# Substitutions in a nanobody against an Omnitrophota RNA-binding protein

The target was an RNA-binding protein from unclassified Candidatus Omnitrophota.

Target sequence: MTRKKGKKPEEIGLIISQVIKKLDTKTHGSIEEIVQAWHNAVEAKAISHTKPVAIKKNILTIEVDSSTWLYMLSLKKKNTLLKMQKALGKEKIKDIRFRMGEIM

Starting nanobody, numbered sequentially: QVQLQESGGGLVQPGGSLRLSCAASGSISSDNAMGWYRQTPGNQRELVATILTEDLTNYADSLKGRFTISRENAENTVYLQMNSLKPEDTAIYYCKYTDFGSPSGPETYWGQGTQVTVSS

Folding the sequences together gives this model.
Amino acid sequence: MTRKKGKKPEEIGLIISQVIKKLDTKTHGSIEEIVQAWHNAVEAKAISHTKPVAIKKNILTIEVDSSTWLYMLSLKKKNTLLKMQKALGKEKIKDIRFRMGEIM
Amino acid sequence: QVQLQESGGGLVQPGGSLRLSCAASGSISSDNAMGWYRQTPGNQRELVATILTEDLTNYADSLKGRFTISRENAENTVYLQMNSLKPEDTAIYYCKYTDFGSPSGPETYWGQGTQVTVSS
Repeated sequence: MTRKKGKKPEEIGLIISQVIKKLDTKTHGSIEEIVQAWHNAVEAKAISHTKPVAIKKNILTIEVDSSTWLYMLSLKKKNTLLKMQKALGKEKIKDIRFRMGEIM
Repeated sequence: QVQLQESGGGLVQPGGSLRLSCAASGSISSDNAMGWYRQTPGNQRELVATILTEDLTNYADSLKGRFTISRENAENTVYLQMNSLKPEDTAIYYCKYTDFGSPSGPETYWGQGTQVTVSS
């Protein structure tokens, strides 16, 4: 049985798209997996103040609705990134970027 | 409760194009993702594409470059543009809605499916 692969094309502006199923590789680019990993990586209070909004060159951008939360999350970035990498794979997410934005 | 209504499926020749639509209605949360999955007889549903924002999308590897997912947030509608269709794309395509705002954890809703048939 032949399986297809489709890593790497960038025509969609590369909001990463890597998925798969495939028998042995988890789809670490699934949006739902990214959102769930984020929810598991931060404390519950942070969830309603943050939103994953983009991934470019394996850098996940999170919008944050206040400078206080942005500062607090930035202090914890190293540990949060490790949790995200454990959940999604180190090759799929290399860094987290925070920026101010309106959520919802 | 969320209701999903798919449309846009049908019969098309190889190399053709189709555009699927899925409108979500009911108790829509602002913290949601939408997507498309497909299923052939005897197999489990497989991912086609998912979207959270215009800048945060994901596609099955085998479909990248041929299919494009987009959404209209104001209308809670997701689209799948399918180009260069092949007979192997023949399947029932299901819309998926995932609500991340529920206190009891993520809740998933599925549409009834729309048939896409690619044959000469």

All structures and outcomes here were computed by structure prediction and scoring of the interface, and none was measured in an assay.

## L56Y and F100H

The first variant combined L56Y in the binder's CDR2 with F100H in its CDR3. L56 had rested against target I31 and the strand from P52 to I55, while F100 had lain on target helix residues E32, V35 and H39. Predicted affinity was much lower, and the starting design remained the running best. No reliable binding pose emerged. Both substitutions added polarity to hydrophobic side chains, and either could have disturbed the packing.

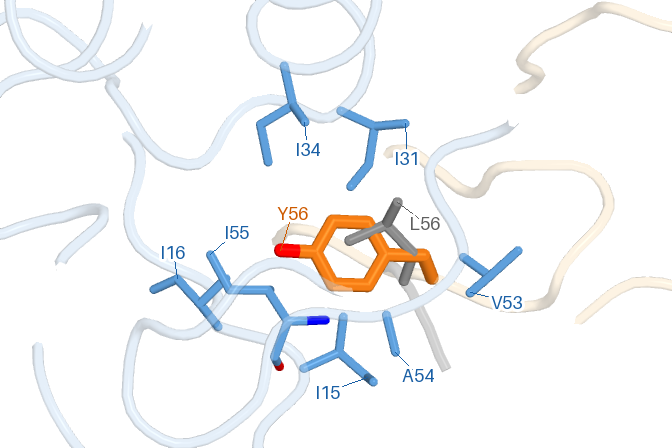
L56Y overlaid on the earlier pose near target I31 and V53 to I55, with the old side chain gray, the new one orange and target residues blue. In every panel, a dashed line is a polar contact in that particular model; the discussion ignores those that don't recur across predictions.

## L56I and K96R

L56I moved the branch point of the leucine lying on the target strand, and K96R altered a CDR3 lysine that formed a salt bridge with target E32. The modelled interaction got weaker. The new contacts could not be assigned with confidence. Hydrophobicity and charge were preserved, so shape probably mattered at one or both positions.

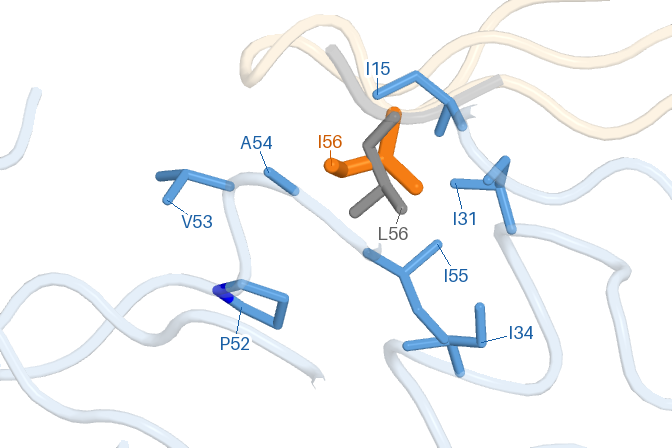
L56I overlaid on the earlier pose near target I31, I34 and P52 to I55.

## T50S and L56S

T50S and L56S shortened two CDR2 residues that touched target I31, whose backbone also formed a hydrogen bond with binder T50. The pair was predicted to impair binding. The nanobody's placement became uncertain, perhaps because the serines offered less nonpolar surface to cover that isoleucine.

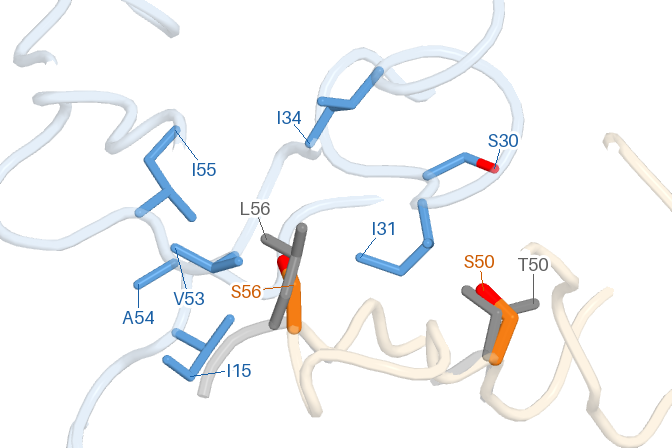
T50S and L56S overlaid on the earlier pose near target S30, I31 and V53 to I55.

## T53S and D55E

In CDR2, T53S removed a methyl group from a threonine that lay against target V53 and hydrogen-bonded to its backbone. D55E lengthened the acid beside target A54. This variant was inferior by the score and gave no dependable pose. Lost methyl packing was a plausible cause, although the substitutions were not tested separately.

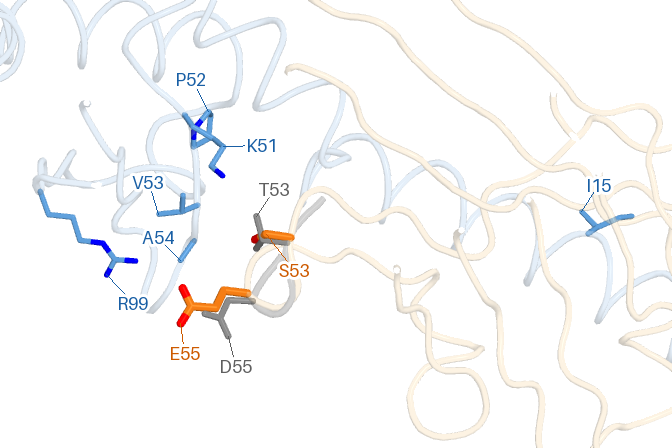
T53S and D55E beside target K51 to A54 and R99.

## T50Y and D55L

T50Y put an aromatic ring in place of the threonine at target I31, and D55L removed the charge beside target A54. Predicted binding was weaker. Without a trustworthy pose, crowding by tyrosine could not be distinguished from loss of the acid.

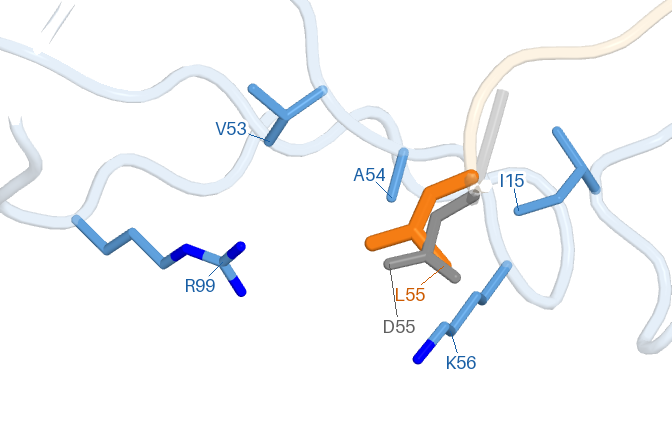
D55L overlaid on the earlier pose near target A54, K56 and R99.

## T53F

T53F alone replaced the threonine that hydrogen-bonded to the backbone of target V53. Predicted affinity was far lower, and the complex was poorly defined. Phenylalanine lacks a hydroxyl and was probably too bulky to sit so near the strand.

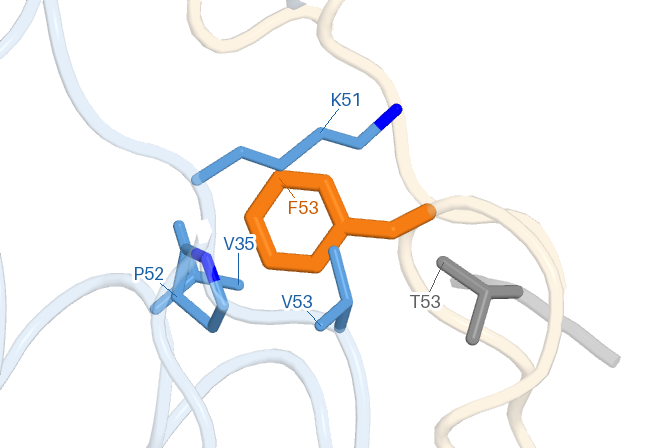
T53F overlaid on the earlier pose near target V35 and K51 to V53.

## F100T

F100T exchanged the ring lying on target E32, V35 and H39 for a small polar side chain. The modelled interaction got much weaker, with no convincing arrangement of the chains. Threonine presumably could not cover the same stretch of helix.

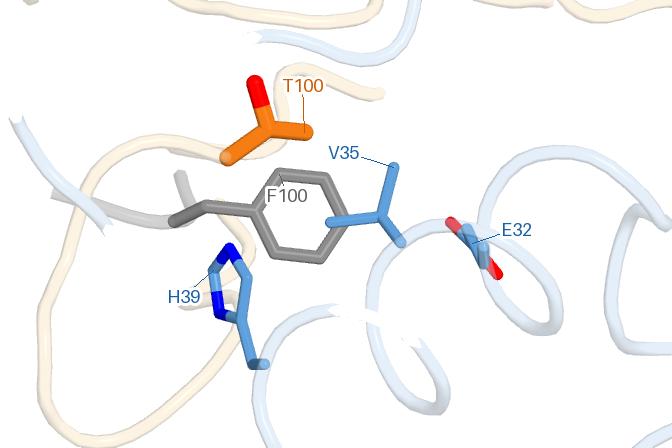
F100T beside target E32, V35 and H39.

## I51T and D55P

I51T changed a CDR2 residue that only grazed target I31, and D55P replaced the acid against target A54. The variant was far inferior by the score, and its contacts were uncertain. Proline restricts the backbone and binder I51 may have supported the loop from within, so either substitution might have distorted CDR2.

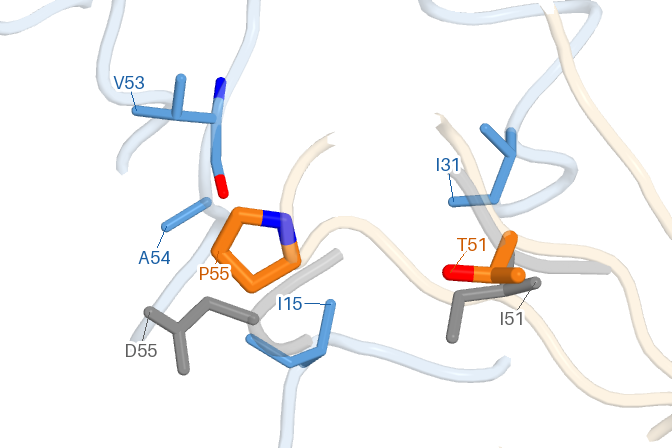
I51T and D55P overlaid on the earlier pose near target I31, V53 and A54.

## D31I

D31I placed a hydrophobic residue in CDR1, where the aspartate had made only glancing contact with target H39. Predicted affinity was higher, and this variant became the running best.

The new isoleucine packed against target K51, whose long side chain offers nonpolar surface despite its charged tip. The pose also shifted. Binder Y37 and K96 gained hydrogen bonds to the backbone of target T27, while binder T50 and N58 lost packing against target I31 and S30, respectively. The benefit may have come from this repositioning as well as from the local contact.

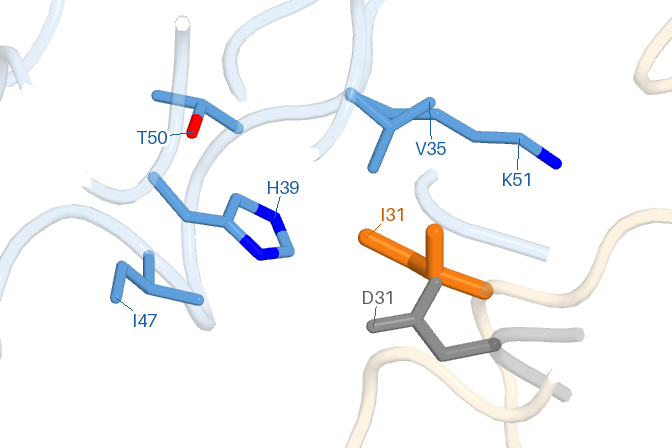
D31I beside target H39, I47, T50 and K51.

## L56G

With D31I carried forward, L56G removed the side chain that lay against target I31 and P52 to I55. Predicted binding was much weaker, and no credible pose was found. This single substitution showed that the leucine mattered in the model, probably by filling space between helix and strand, although glycine may also have loosened the loop.

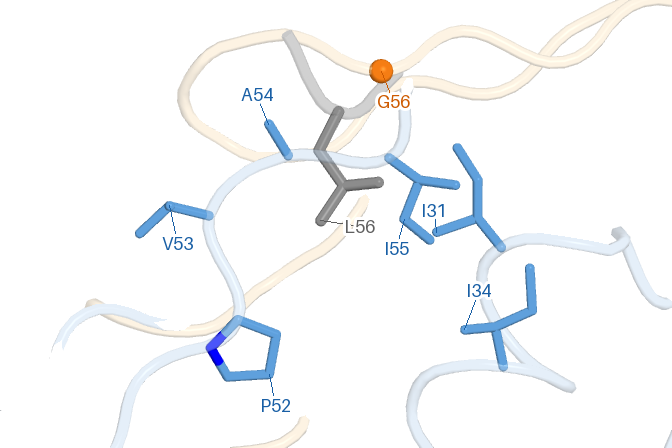
L56G beside target I31, I34 and P52 to I55.

## F100V

F100V replaced the ring on target E32, V35 and H39 with a smaller hydrophobic group. It was predicted to impair binding severely and left the pose unresolved. Together with F100T, this suggested that the helix favored a broad nonpolar face and that hydrophobicity alone was insufficient.

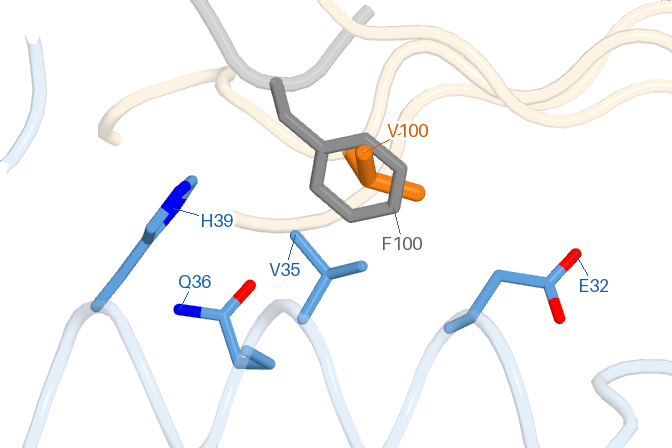
F100V beside target E32, V35, Q36 and H39.

## G101L and P106M

G101L and P106M both lay in CDR3, where G101 had no consistent target contact and P106 rested on target Q36. The modelled interaction got stronger, and both substitutions joined D31I in the running best.

Binder L101 only brushed target I47, and M106 touched target Q36 just as lightly. Elsewhere, binder S30, L52 and D55 gained packing against target I103, I31 and K56, respectively, while L52 lost it with target V35 and F100 with target H39. Replacing glycine and proline changes the shapes a loop can adopt, so the benefit may have been indirect. Neither substitution could be credited alone.

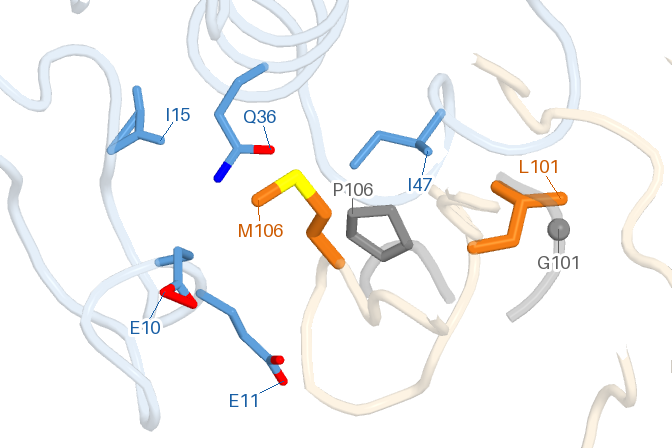
G101L and P106M with target I15, Q36 and I47.

## L56V

L56V shortened the side chain against target I31 and P52 to I55 while keeping it nonpolar. Predicted affinity was much lower than for the running best, and the nanobody could not be placed reliably. Alongside the other replacements here, this suggested that leucine's particular reach and branching suited the site.

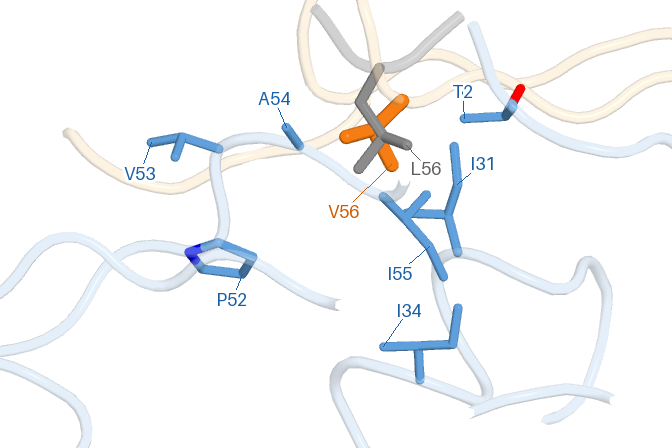
L56V beside target I31, I34 and P52 to I55.

## L52G and M106Q

L52G removed a CDR2 side chain that contacted target I31 and K51, and M106Q made a marginal contact with target Q36 more polar. The variant was far inferior by the score and lacked a well-defined pose. Loss of the leucine's packing seemed the likelier cause, but it was not isolated.

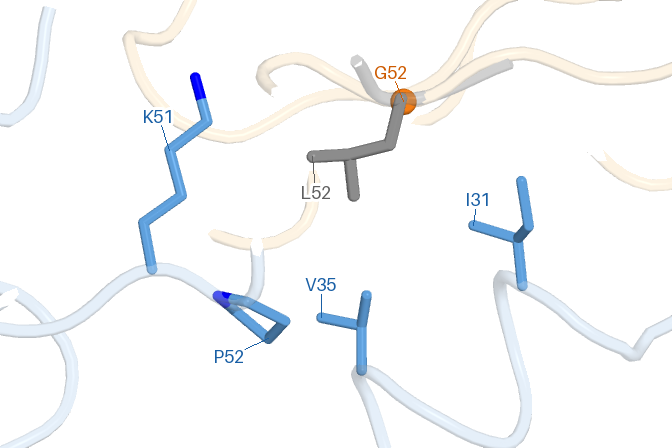
L52G overlaid on the earlier pose near target I31, V35, K51 and P52.

## D55E and T108N

D55E extended the acid that by now touched target A54 and formed a salt bridge with target K56. T108N changed a CDR3 residue with no persistent target contact. Predicted binding was stronger, and both were carried into the running best.

E55 kept the earlier contacts and added a salt bridge to target R99, plausibly through its extra methylene. N108 still had no steady partner, while binder M106 settled against target E32 and Q36. The new bridge was a reasonable explanation, though a contribution from T108N could not be excluded. D55E had earlier appeared in an inferior variant, so either T53S was responsible there or the glutamate's value depended on the other substitutions.

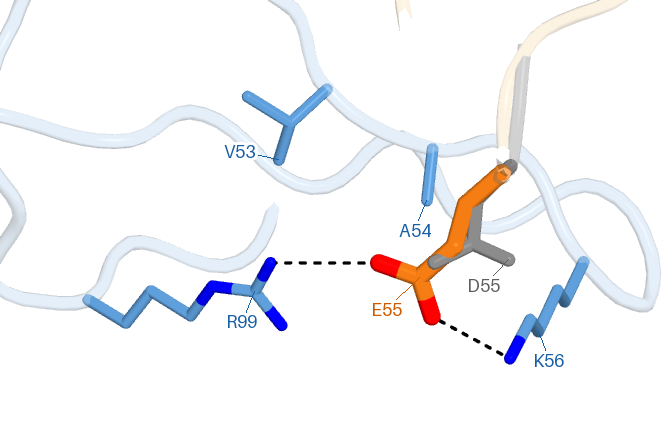
D55E beside target V53, A54, K56 and R99.

## T53R and K96Y

T53R replaced the threonine bonded to the backbone of target V53. K96Y replaced the lysine that paired with target E32 and hydrogen-bonded to the backbone of target T27. The modelled interaction got much weaker, and no new contacts could be trusted. Tyrosine could not preserve the salt bridge, and arginine may have crowded the strand or been repelled by target K51.

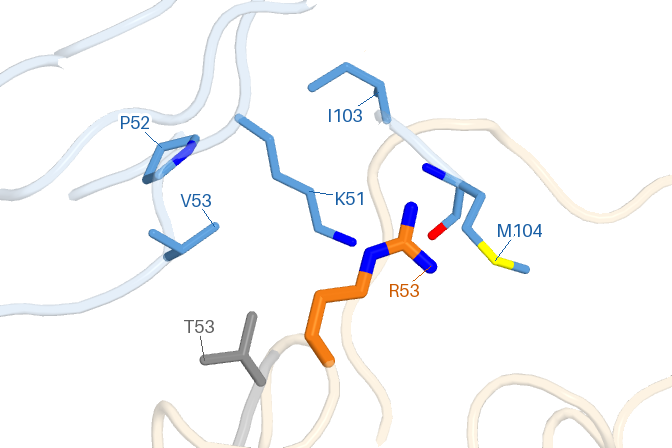
T53R overlaid on the earlier pose near target K51 to V53, I103 and M104.

## T50Q

T50Q lengthened a CDR2 residue that by this stage only skimmed target I31 and E32. Predicted affinity was essentially unchanged, and the running best kept T50. The glutamine packed against target G29 and I31 and hydrogen-bonded to target E32 and the backbone of target S30, but binder N58 lost its packing on target I31. That loss, or the cost of removing water from a flexible amide, may have offset the gains.

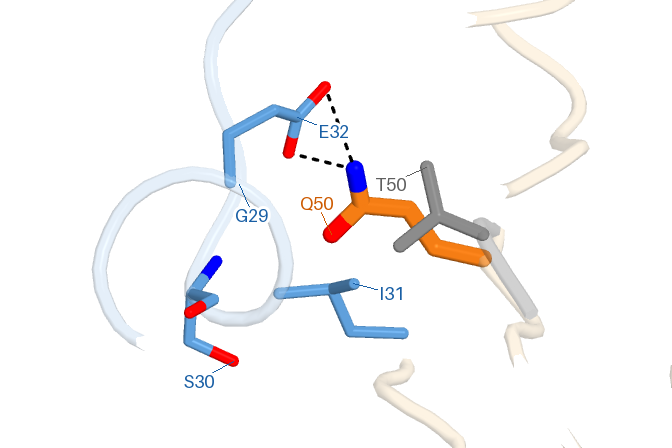
T50Q beside target G29, S30, I31 and E32.

## D31I, D55E, G101L, P106M and T108N together

The overall best design carried these five substitutions. Its interface was confidently modelled, and its predicted binding was much stronger than that of the starting nanobody.

Final sequence: QVQLQESGGGLVQPGGSLRLSCAASGSISSINAMGWYRQTPGNQRELVATILTEELTNYADSLKGRFTISRENAENTVYLQMNSLKPEDTAIYYCKYTDFLSPSGMENYWGQGTQVTVSS

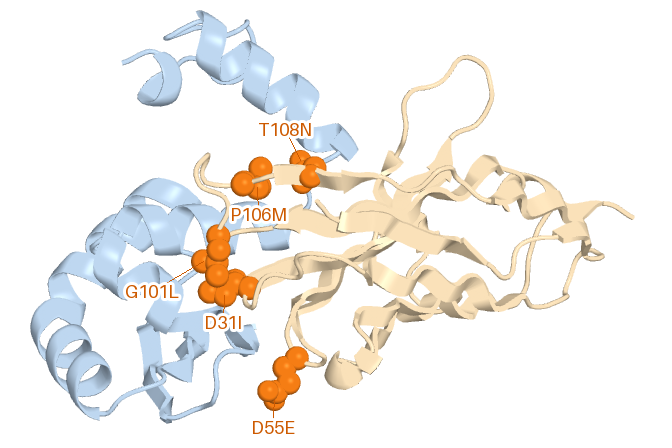
The final complex, with the target pale blue, the binder pale orange and side chains that differ from the start as orange spheres.

The predictions favored a CDR2 fitted closely to target I31 and the strand from K51 to K56. This meant leucine at binder position 56, probably leucine at 52, and a small hydrogen-bonding threonine at 53, with N58 also covering target I31. At binder position 55, glutamate could reach both target K56 and R99.

Along the target helix, the predictions favored phenylalanine at binder position 100 and retained the lysine at 96 opposite target E32. In CDR1, they preferred isoleucine to aspartate at position 31, against target K51 and I103. Binder L101 and M106 were supported only as a pair, and N108 only alongside E55.

The clearest changes to avoid were shrinking binder L56 or F100 and placing bulk at 53. Paired substitutions gave less direct warnings against replacing K96, stripping the side chain from L52 or introducing proline at 55.